Student: The target is a DUF4440 domain-containing protein from Erythrobacteraceae.

Target sequence: MADIQDRIEVLENRLMRAWLHQSAGEIRNLVQADCLMMFGTAPPVLLDRPSFIAGLERGLRCDAFRFHEVTARAYGKTAWFTGHAELDLAIGARRWTGNFLITDMWRKGTVRRRWKLAERSIAMAENNSQLSDAILALQLWR

Starting binder: MNDFDMTFEELYEIYQKLVYILMFLFRLLDEVEDNGDDDDDAEKIIEILEELIEFLQKFIRFLFKILKREYKRQYEEEQ

The predicted pose of the binder on its target:
Amino acid sequence: MADIQDRIEVLENRLMRAWLHQSAGEIRNLVQADCLMMFGTAPPVLLDRPSFIAGLERGLRCDAFRFHEVTARAYGKTAWFTGHAELDLAIGARRWTGNFLITDMWRKGTVRRRWKLAERSIAMAENNSQLSDAILALQLWR
Amino acid sequence: MNDFDMTFEELYEIYQKLVYILMFLFRLLDEVEDNGDDDDDAEKIIEILEELIEFLQKFIRFLFKILKREYKRQYEEEQ
């Protein structure tokens, strides 16, 4: 139990650092190709992995992050994480700083036996339609 | 045409609540395991919690697939 929580927390920090350093390669290493990321804005908006990675070049940044009140548990080849995170997000010149709830599902591969992010939800404590619109603009299929 | 007669936003709110319930069940399982060593009643509670956790994990993953489908459907209708 303690070993898996520590491992998932390490992965969560690596993922947020990959975002912070805008490292597309590290994102691809940590995130499943078909991963969907839900942003719990008003209204909620989805990004797929290609949209998120392309967004890094279009100014989708996380300039700071700090997790607190984190929990991670594994059951079989699935691991769940929840954590409160203070994030400093930006899309171009617009910024959103505050408390977010991150809920992630990780799955362990059968061949390489590596954990990769399969589902992510990032919810704001406050409604923010400007953030919703900015994320929506990053969708490649639009 | 909406299988659940619910909006994407409503389904997403349910998804978030269910994940919180799952994490609560995990914390409860930890508490029972930490405080219930050598207790027959604690062993029964652990079995029930493990069954609930397994079911809830499967249901949340099913619900996520529905969320993906509903979001894609709304996009196609906007075209």
């Amino acid at each position: 139990m303690a070993d898996i929580q520590d491992r998932i927390e390490v992965l969560e920090n690596r993922l947020m650092r990959a975002w912070l350093h805008q490292s597309a390669g590290e994102i691809r290493n940590l995130v499943q190709a078909d991963c969907l990321m839900m942003f719990g804005t008003a209204p909620p908006v989805l990004l797929d992995r290609p949209s998120f990675i392309a967004g890094l070049e279009r100014g989708l940044r996380c300039d700071a992050f700090r997790f607190h009140e984190v929990t991670a548990r594994a059951y079989g080849k699935t691991a769940w994480f929840t954590g409160h995170a203070e994030l400093d997000l930006a899309i171009g010149a617009r910024r959103w700083t505050g408390n977010f709830l991150i809920t992630d599902m990780w799955r362990k591969g059968t061949v390489r036996r590596r954990w990769k992010l399969a589902e992510r939800s990032i919810a704001m404590a406050e409604n923010n339609s400007q953030l919703s619109d900015a994320i929506l603009a990053l969708q490649l299929w639009r | 045409m909406n299988d659940f007669d619910m909006t994407f936003e409503e389904l997403y709110e349910i998804y978030q609540k269910l994940v919180y319930i799952l994490m609560f069940l995990f914390r409860l399982l930890d508490e029972v395991e930490d405080n219930g060593d050598d207790d027959d009643d604690a062993e029964k509670i652990i079995e029930i919690l493990e069954e609930l956790i397994e079911f809830l994990q499967k249901f949340i993953r099913f619900l996520f697939k529905i969320l993906k489908r509903e979001y894609k459907r709304q996009y196609e209708e906007e075209q």

All structures and outcomes here come from prediction, with nothing measured in an experiment.

The first round changes the binder's F to M at position 8 and F to Y at position 64. What happens?

Tutor: F8, in the first helix, touches target P44 and L46; F64, in the second, lies against target L36, M38 and E119. Predicted affinity decreases, so the starting binder remains the current lead. M8 loses P44, while Y64 hydrogen bonds to the L36 backbone. Lost packing or a poorly accommodated hydroxyl could be responsible.

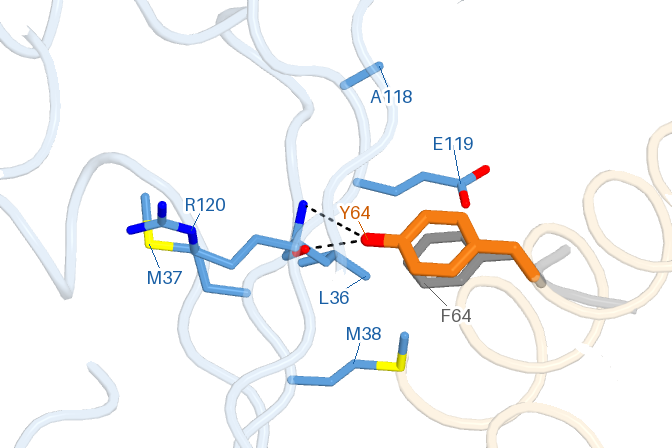
F to Y at position 64, old side chain gray and new orange, with target residues including L36, M38 and E119 in blue. Only one of the repeated predictions is pictured each time, with dashes for its possible hydrogen bonds; a bond that most other predictions lack is treated as absent in the text.

Student: What about K to F at position 72?

Tutor: Binder K72 has no consistent partner on the target. The variant comes out ahead in the prediction and becomes the current lead. F72 only grazes target L46, so contacts hardly explain the gain.

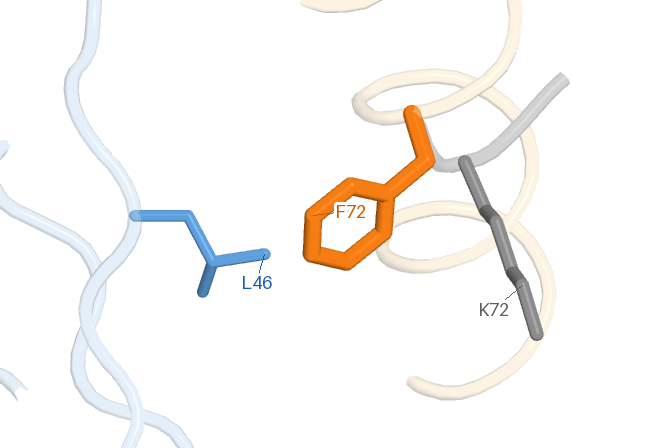
K to F at position 72, with target L46.

Student: And F to R at position 64?

Tutor: This replaces the ring beside target L36, M38 and E119. It scores far below the current lead and is dropped. The model cannot place the binder reliably; a charge probably suits the greasy leucine and methionine poorly.

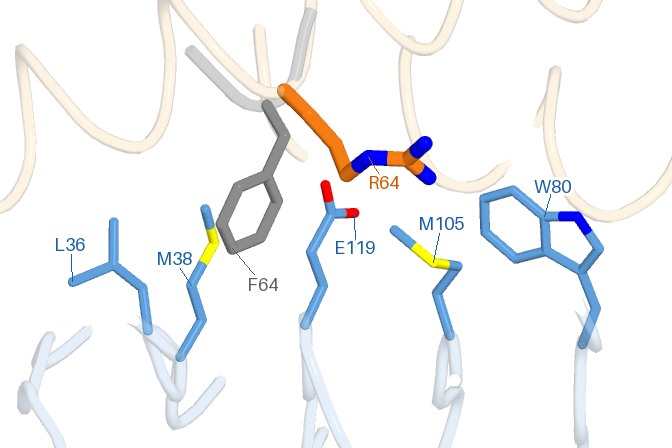
F to R at position 64, overlaid on the earlier pose, with target L36, M38 and E119.

Student: How does F to Y at position 26 fare?

Tutor: Binder F26 rests against target R73, Y75 and W80. The substitution is predicted to be deleterious and is not kept. Tyrosine has the same neighbours, but binder Q57 loses its hydrogen bond to W80, suggesting that the hydroxyl disturbs the local fit.

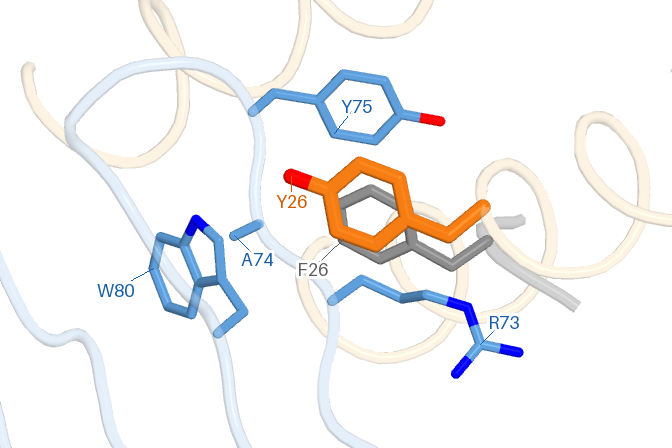
F to Y at position 26, with target R73, Y75 and W80.

Student: What does M to H at position 23 do?

Tutor: Binder M23 contacts target T71, W80 and T82. Predicted affinity increases greatly, making this the current lead. H23 sits among target E69, T82, H84 and L101 and hydrogen bonds to T82; a polar ring plausibly suits this partly polar patch. Contacts shift elsewhere too: binder F8, Y15 and Q16 reach target M38, S121 and A123 respectively, while losses include binder Y12's hydrogen bond to S121.

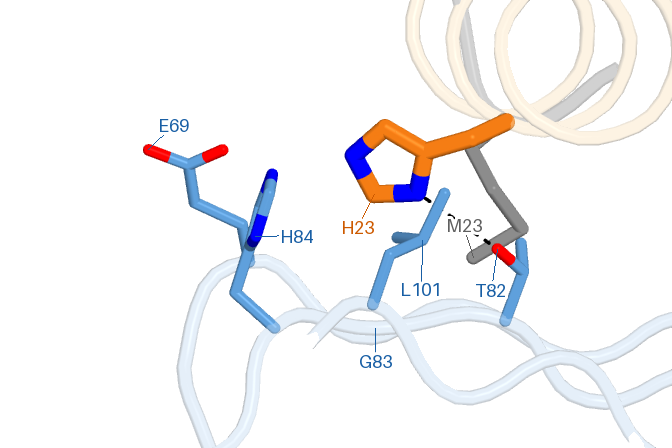
M to H at position 23, the old binder overlaid on the new pose, with target E69, T82, H84 and L101.

Student: Next come V to L at position 19 and F to R at position 64, together?

Tutor: Binder V19 touches target T103, and F64 still meets target L36, M38 and E119. The pair comes out far behind in the prediction and is discarded. No dependable binding arrangement emerges. Arginine alone had that effect earlier, so leucine cannot be judged.

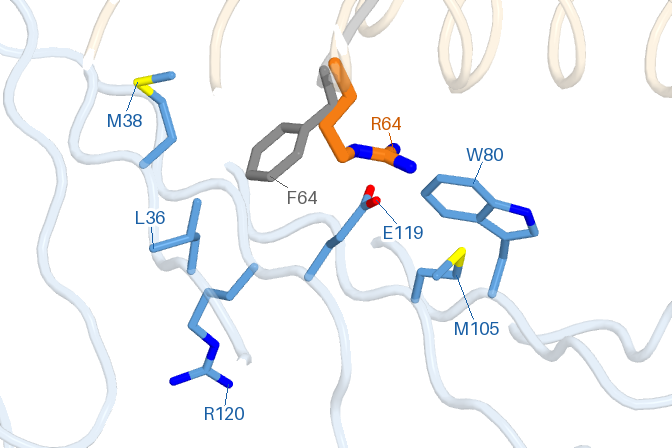
F to R at position 64, overlaid on the earlier pose, with target L36, M38 and E119.

Student: What about L to E at position 29?

Tutor: Binder L29 leans on target R73. The variant scores below the current lead, so leucine stays. E29 forms a salt bridge with R73, but binder E33 loses its own. The design seems to trade one bridge for another while giving up a nonpolar contact.

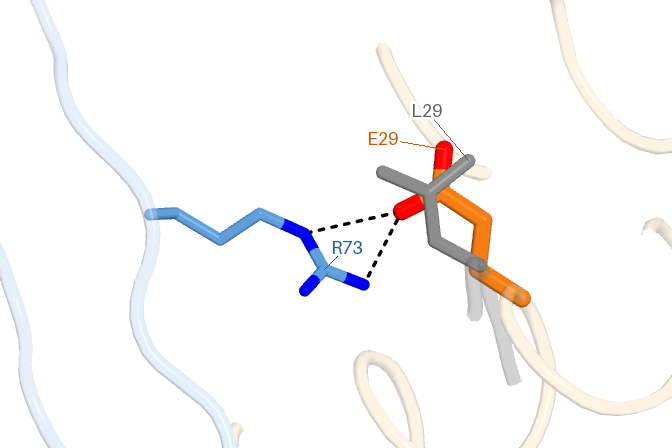
L to E at position 29, with target R73.

Student: And R to S at position 61?

Tutor: Binder R61 lies along target W80 and M105. The change is predicted to be neutral, and the current lead stands. Serine only brushes those residues and target E119, but binder I60 now meets W80 and binder Q57 meets target Y75, perhaps compensating.

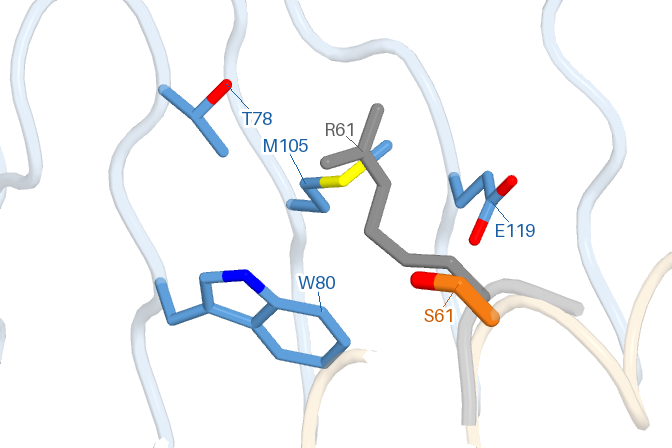
R to S at position 61, with target W80, M105 and E119.

Student: How about F to W at position 64?

Tutor: The phenylalanine's partners are again target L36, M38 and E119. Predicted affinity decreases sharply, and F64 is retained. Tryptophan reaches the same residues, but other contacts disappear, including binder L67 with M38 and binder H23 with target E69. The larger ring may push the binder out of position.

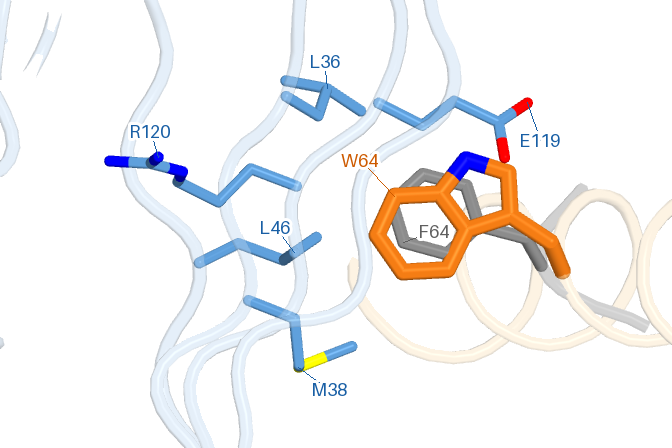
F to W at position 64, with target L36, M38 and E119.

Student: This round pairs L to I at position 22 with F to M at position 26. What follows?

Tutor: Binder L22 touches target W80, and F26 touches target T71, R73, W80 and T82. The pair scores above the current lead and replaces it. I22 makes no lasting contact, whereas M26 keeps the ring's partners and adds target A72. Binder R27 now meets T71 and hydrogen bonds to the target's V70 backbone, though binder Q57 loses its bond to W80. Flexible methionine may let the helix settle better, but neither substitution is tested alone.

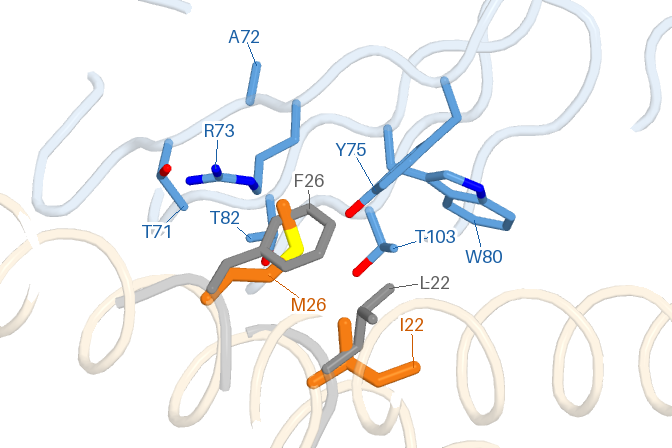
F to M at position 26 and L to I at position 22, with target T71, A72, R73, W80 and T82.

Student: What does F to R at position 64 do in this background?

Tutor: Beforehand, the ring still contacts target L36, M38 and E119. The variant comes out behind in the prediction and is set aside. R64 forms a salt bridge with E119 but leaves L36 and M38. The charge pair apparently cannot repay the lost hydrophobic packing.

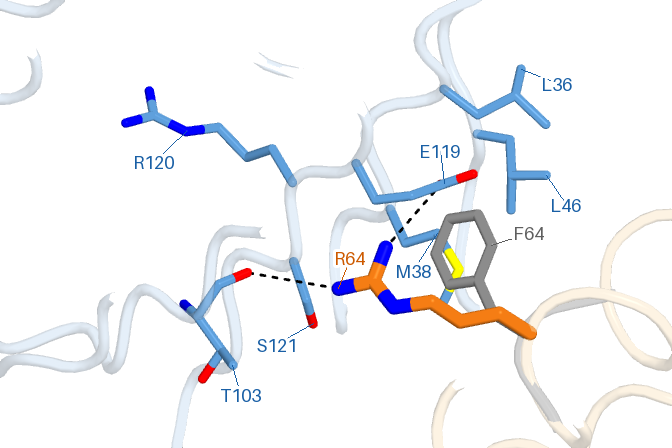
F to R at position 64, with target L36, M38 and E119.

Student: And F to R at position 64 with Y to F at position 71?

Tutor: Binder F64 has those same partners; Y71 touches target V45 and L46 and hydrogen bonds to target Q139. The combination is predicted to be strongly deleterious, and neither is kept. R64 pairs with target E119 and bonds to the target's T103 backbone, while F71 retains only L46. The drop exceeds that for arginine alone, suggesting that the tyrosine hydroxyl helps, at least in this setting.

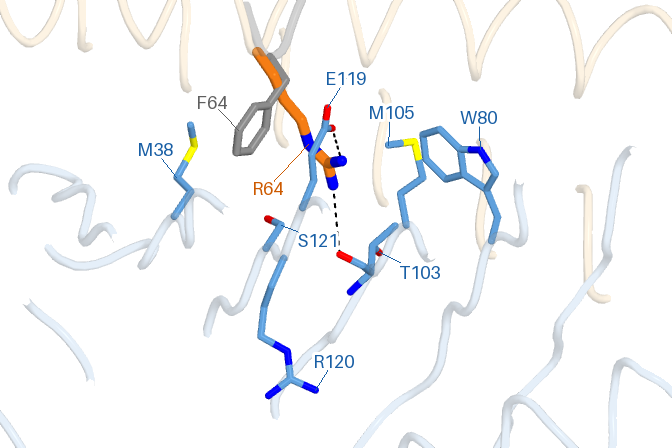
F to R at position 64, with target M38, T103 and E119.

Student: What about Y to W at position 75 of the binder?

Tutor: That tyrosine lies against target W141 and R142 and hydrogen bonds to the W141 backbone. Predicted affinity is essentially unchanged, so tyrosine stays. Tryptophan only skims both residues, and binder E78 loses its salt bridge to R142. These contacts may contribute little.

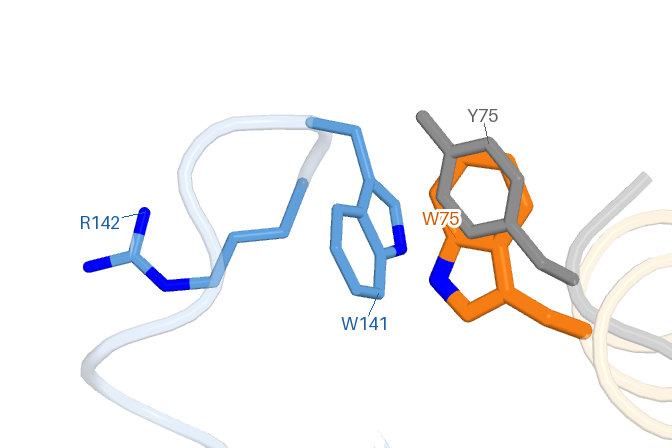
Y to W at position 75, with target W141 and R142.

Student: How does Y to D at position 12 turn out?

Tutor: Binder Y12 covers target M38, G40 and P44. The variant scores far below the current lead and is dropped. Its placement is uncertain, but a short, charged side chain is probably a poor cover for this nonpolar surface.

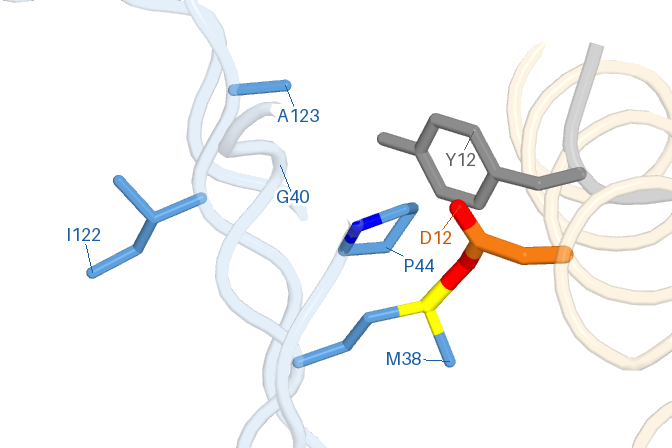
Y to D at position 12, with target M38, G40 and P44.

Student: And Y to F at position 12 with F to L at position 72?

Tutor: Binder Y12 covers that same patch, and F72 by now touches target W141. Predicted affinity decreases, so both residues stay as they were. F12 keeps the tyrosine's partners, L72 has no stable contact, and binder F8, Q16 and V19 lose interactions. Either the missing hydroxyl or the missing ring could be the cause.

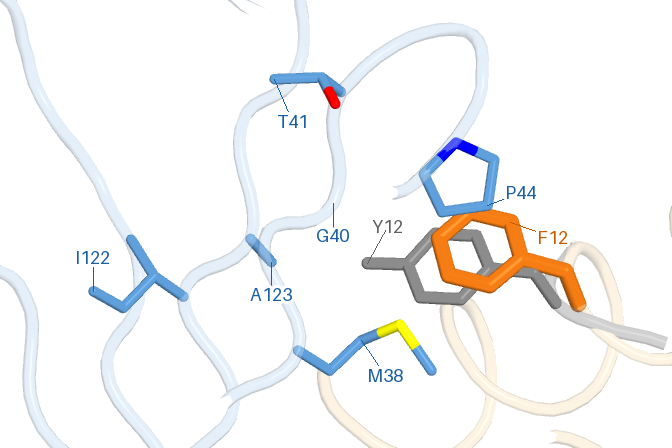
Y to F at position 12, with target M38, G40 and P44.

Student: What comes of L to N at position 29 with F to K at position 64?

Tutor: Binder L29 meets target R73, and F64 meets target L36, M38 and E119. This round comes out far behind in the prediction and is not carried forward. The model finds no trustworthy arrangement. Lysine may share arginine's difficulty at position 64, though asparagine could contribute.

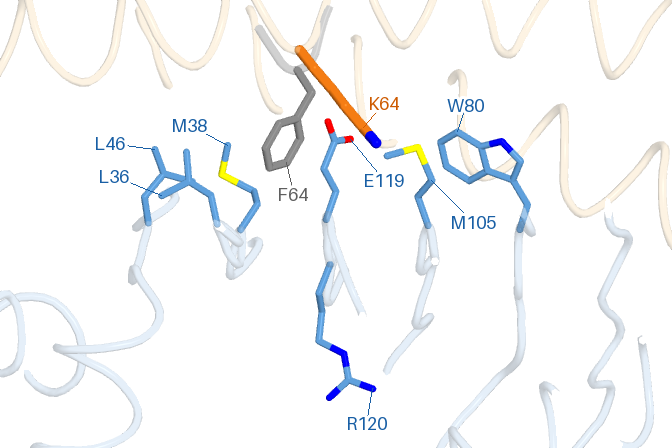
F to K at position 64, overlaid on the earlier pose, with target L36, M38 and E119.

Student: What about R to M at position 61?

Tutor: Binder R61 touches target W80 and M105, near the similarly charged target R107. The variant scores level with the current lead, which stands. Methionine preserves the packing without the charge, so that repulsion seems unimportant.

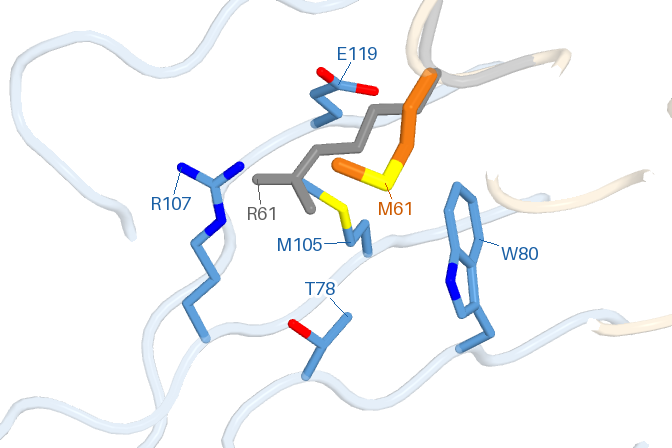
R to M at position 61, with target W80, M105 and R107.

Student: And D to S at position 30?

Tutor: Binder D30 hydrogen bonds to target T71 and forms a salt bridge with target R73. The substitution is predicted to be neutral and is not adopted. Serine has only a glancing contact with T71. Perhaps binder E33, which also pairs with R73, makes the aspartate dispensable.

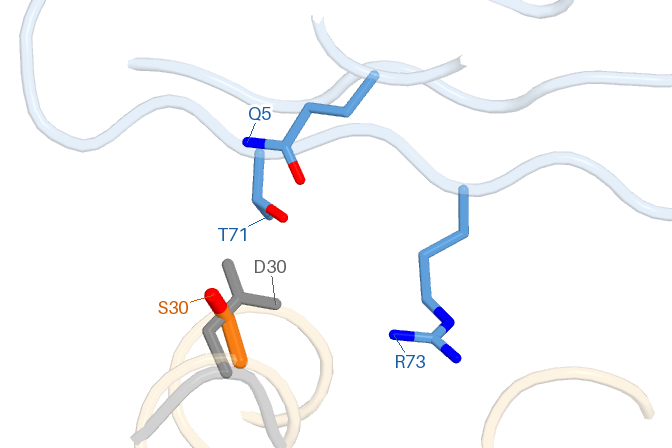
D to S at position 30, with target T71 and R73.

Student: How does Q to L at position 16 fare?

Tutor: Binder Q16 hydrogen bonds to the backbone of target M124. The designs come out about even in the prediction, so glutamine remains. Leucine rests against target A123 instead, possibly a fair exchange for the hydrogen bond.

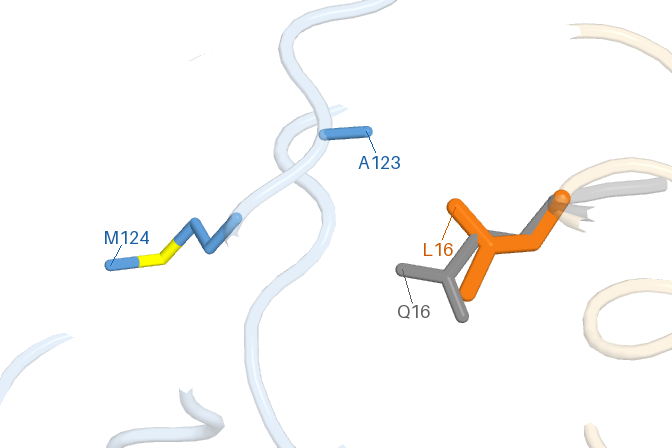
Q to L at position 16, with target A123 and M124.

Student: Which design is best overall?

Tutor: The current lead, which scores far above the start and has a confidently predicted interface. It carries L to I at position 22, M to H at position 23, F to M at position 26 and K to F at position 72.

Final binder: MNDFDMTFEELYEIYQKLVYIIHFLMRLLDEVEDNGDDDDDAEKIIEILEELIEFLQKFIRFLFKILKREYFRQYEEEQ

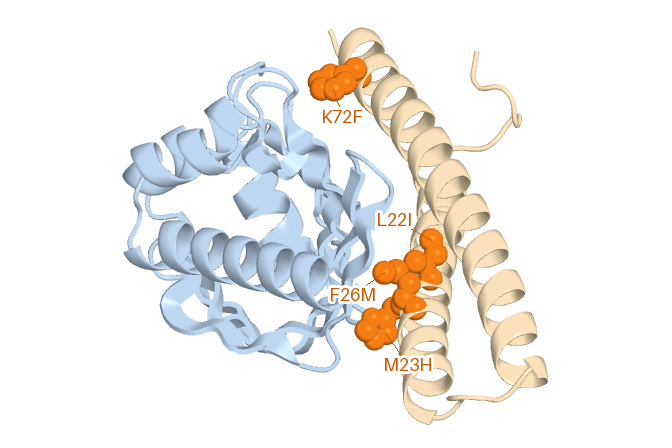
The final complex, target pale blue and binder pale orange, with side chains that differ from the start as orange spheres.

Student: So what does this target want from a binder?

Tutor: The predictions favor aromatic cover for the nonpolar surface around target M38: tyrosine at binder position 12 and phenylalanine at 64. They favor histidine at 23, hydrogen bonding to target T82, and methionine at 26, tested only alongside isoleucine at 22. They also support keeping leucine at 29, phenylalanine at 72 and, less directly, tyrosine at 71. Binder positions 16, 30, 61 and 75 tolerate the substitutions tried.

By the model, the things to avoid are charge or extra bulk at 64, aspartate at 12, tyrosine at 26, and giving up nonpolar packing for a salt bridge at 29 or 64.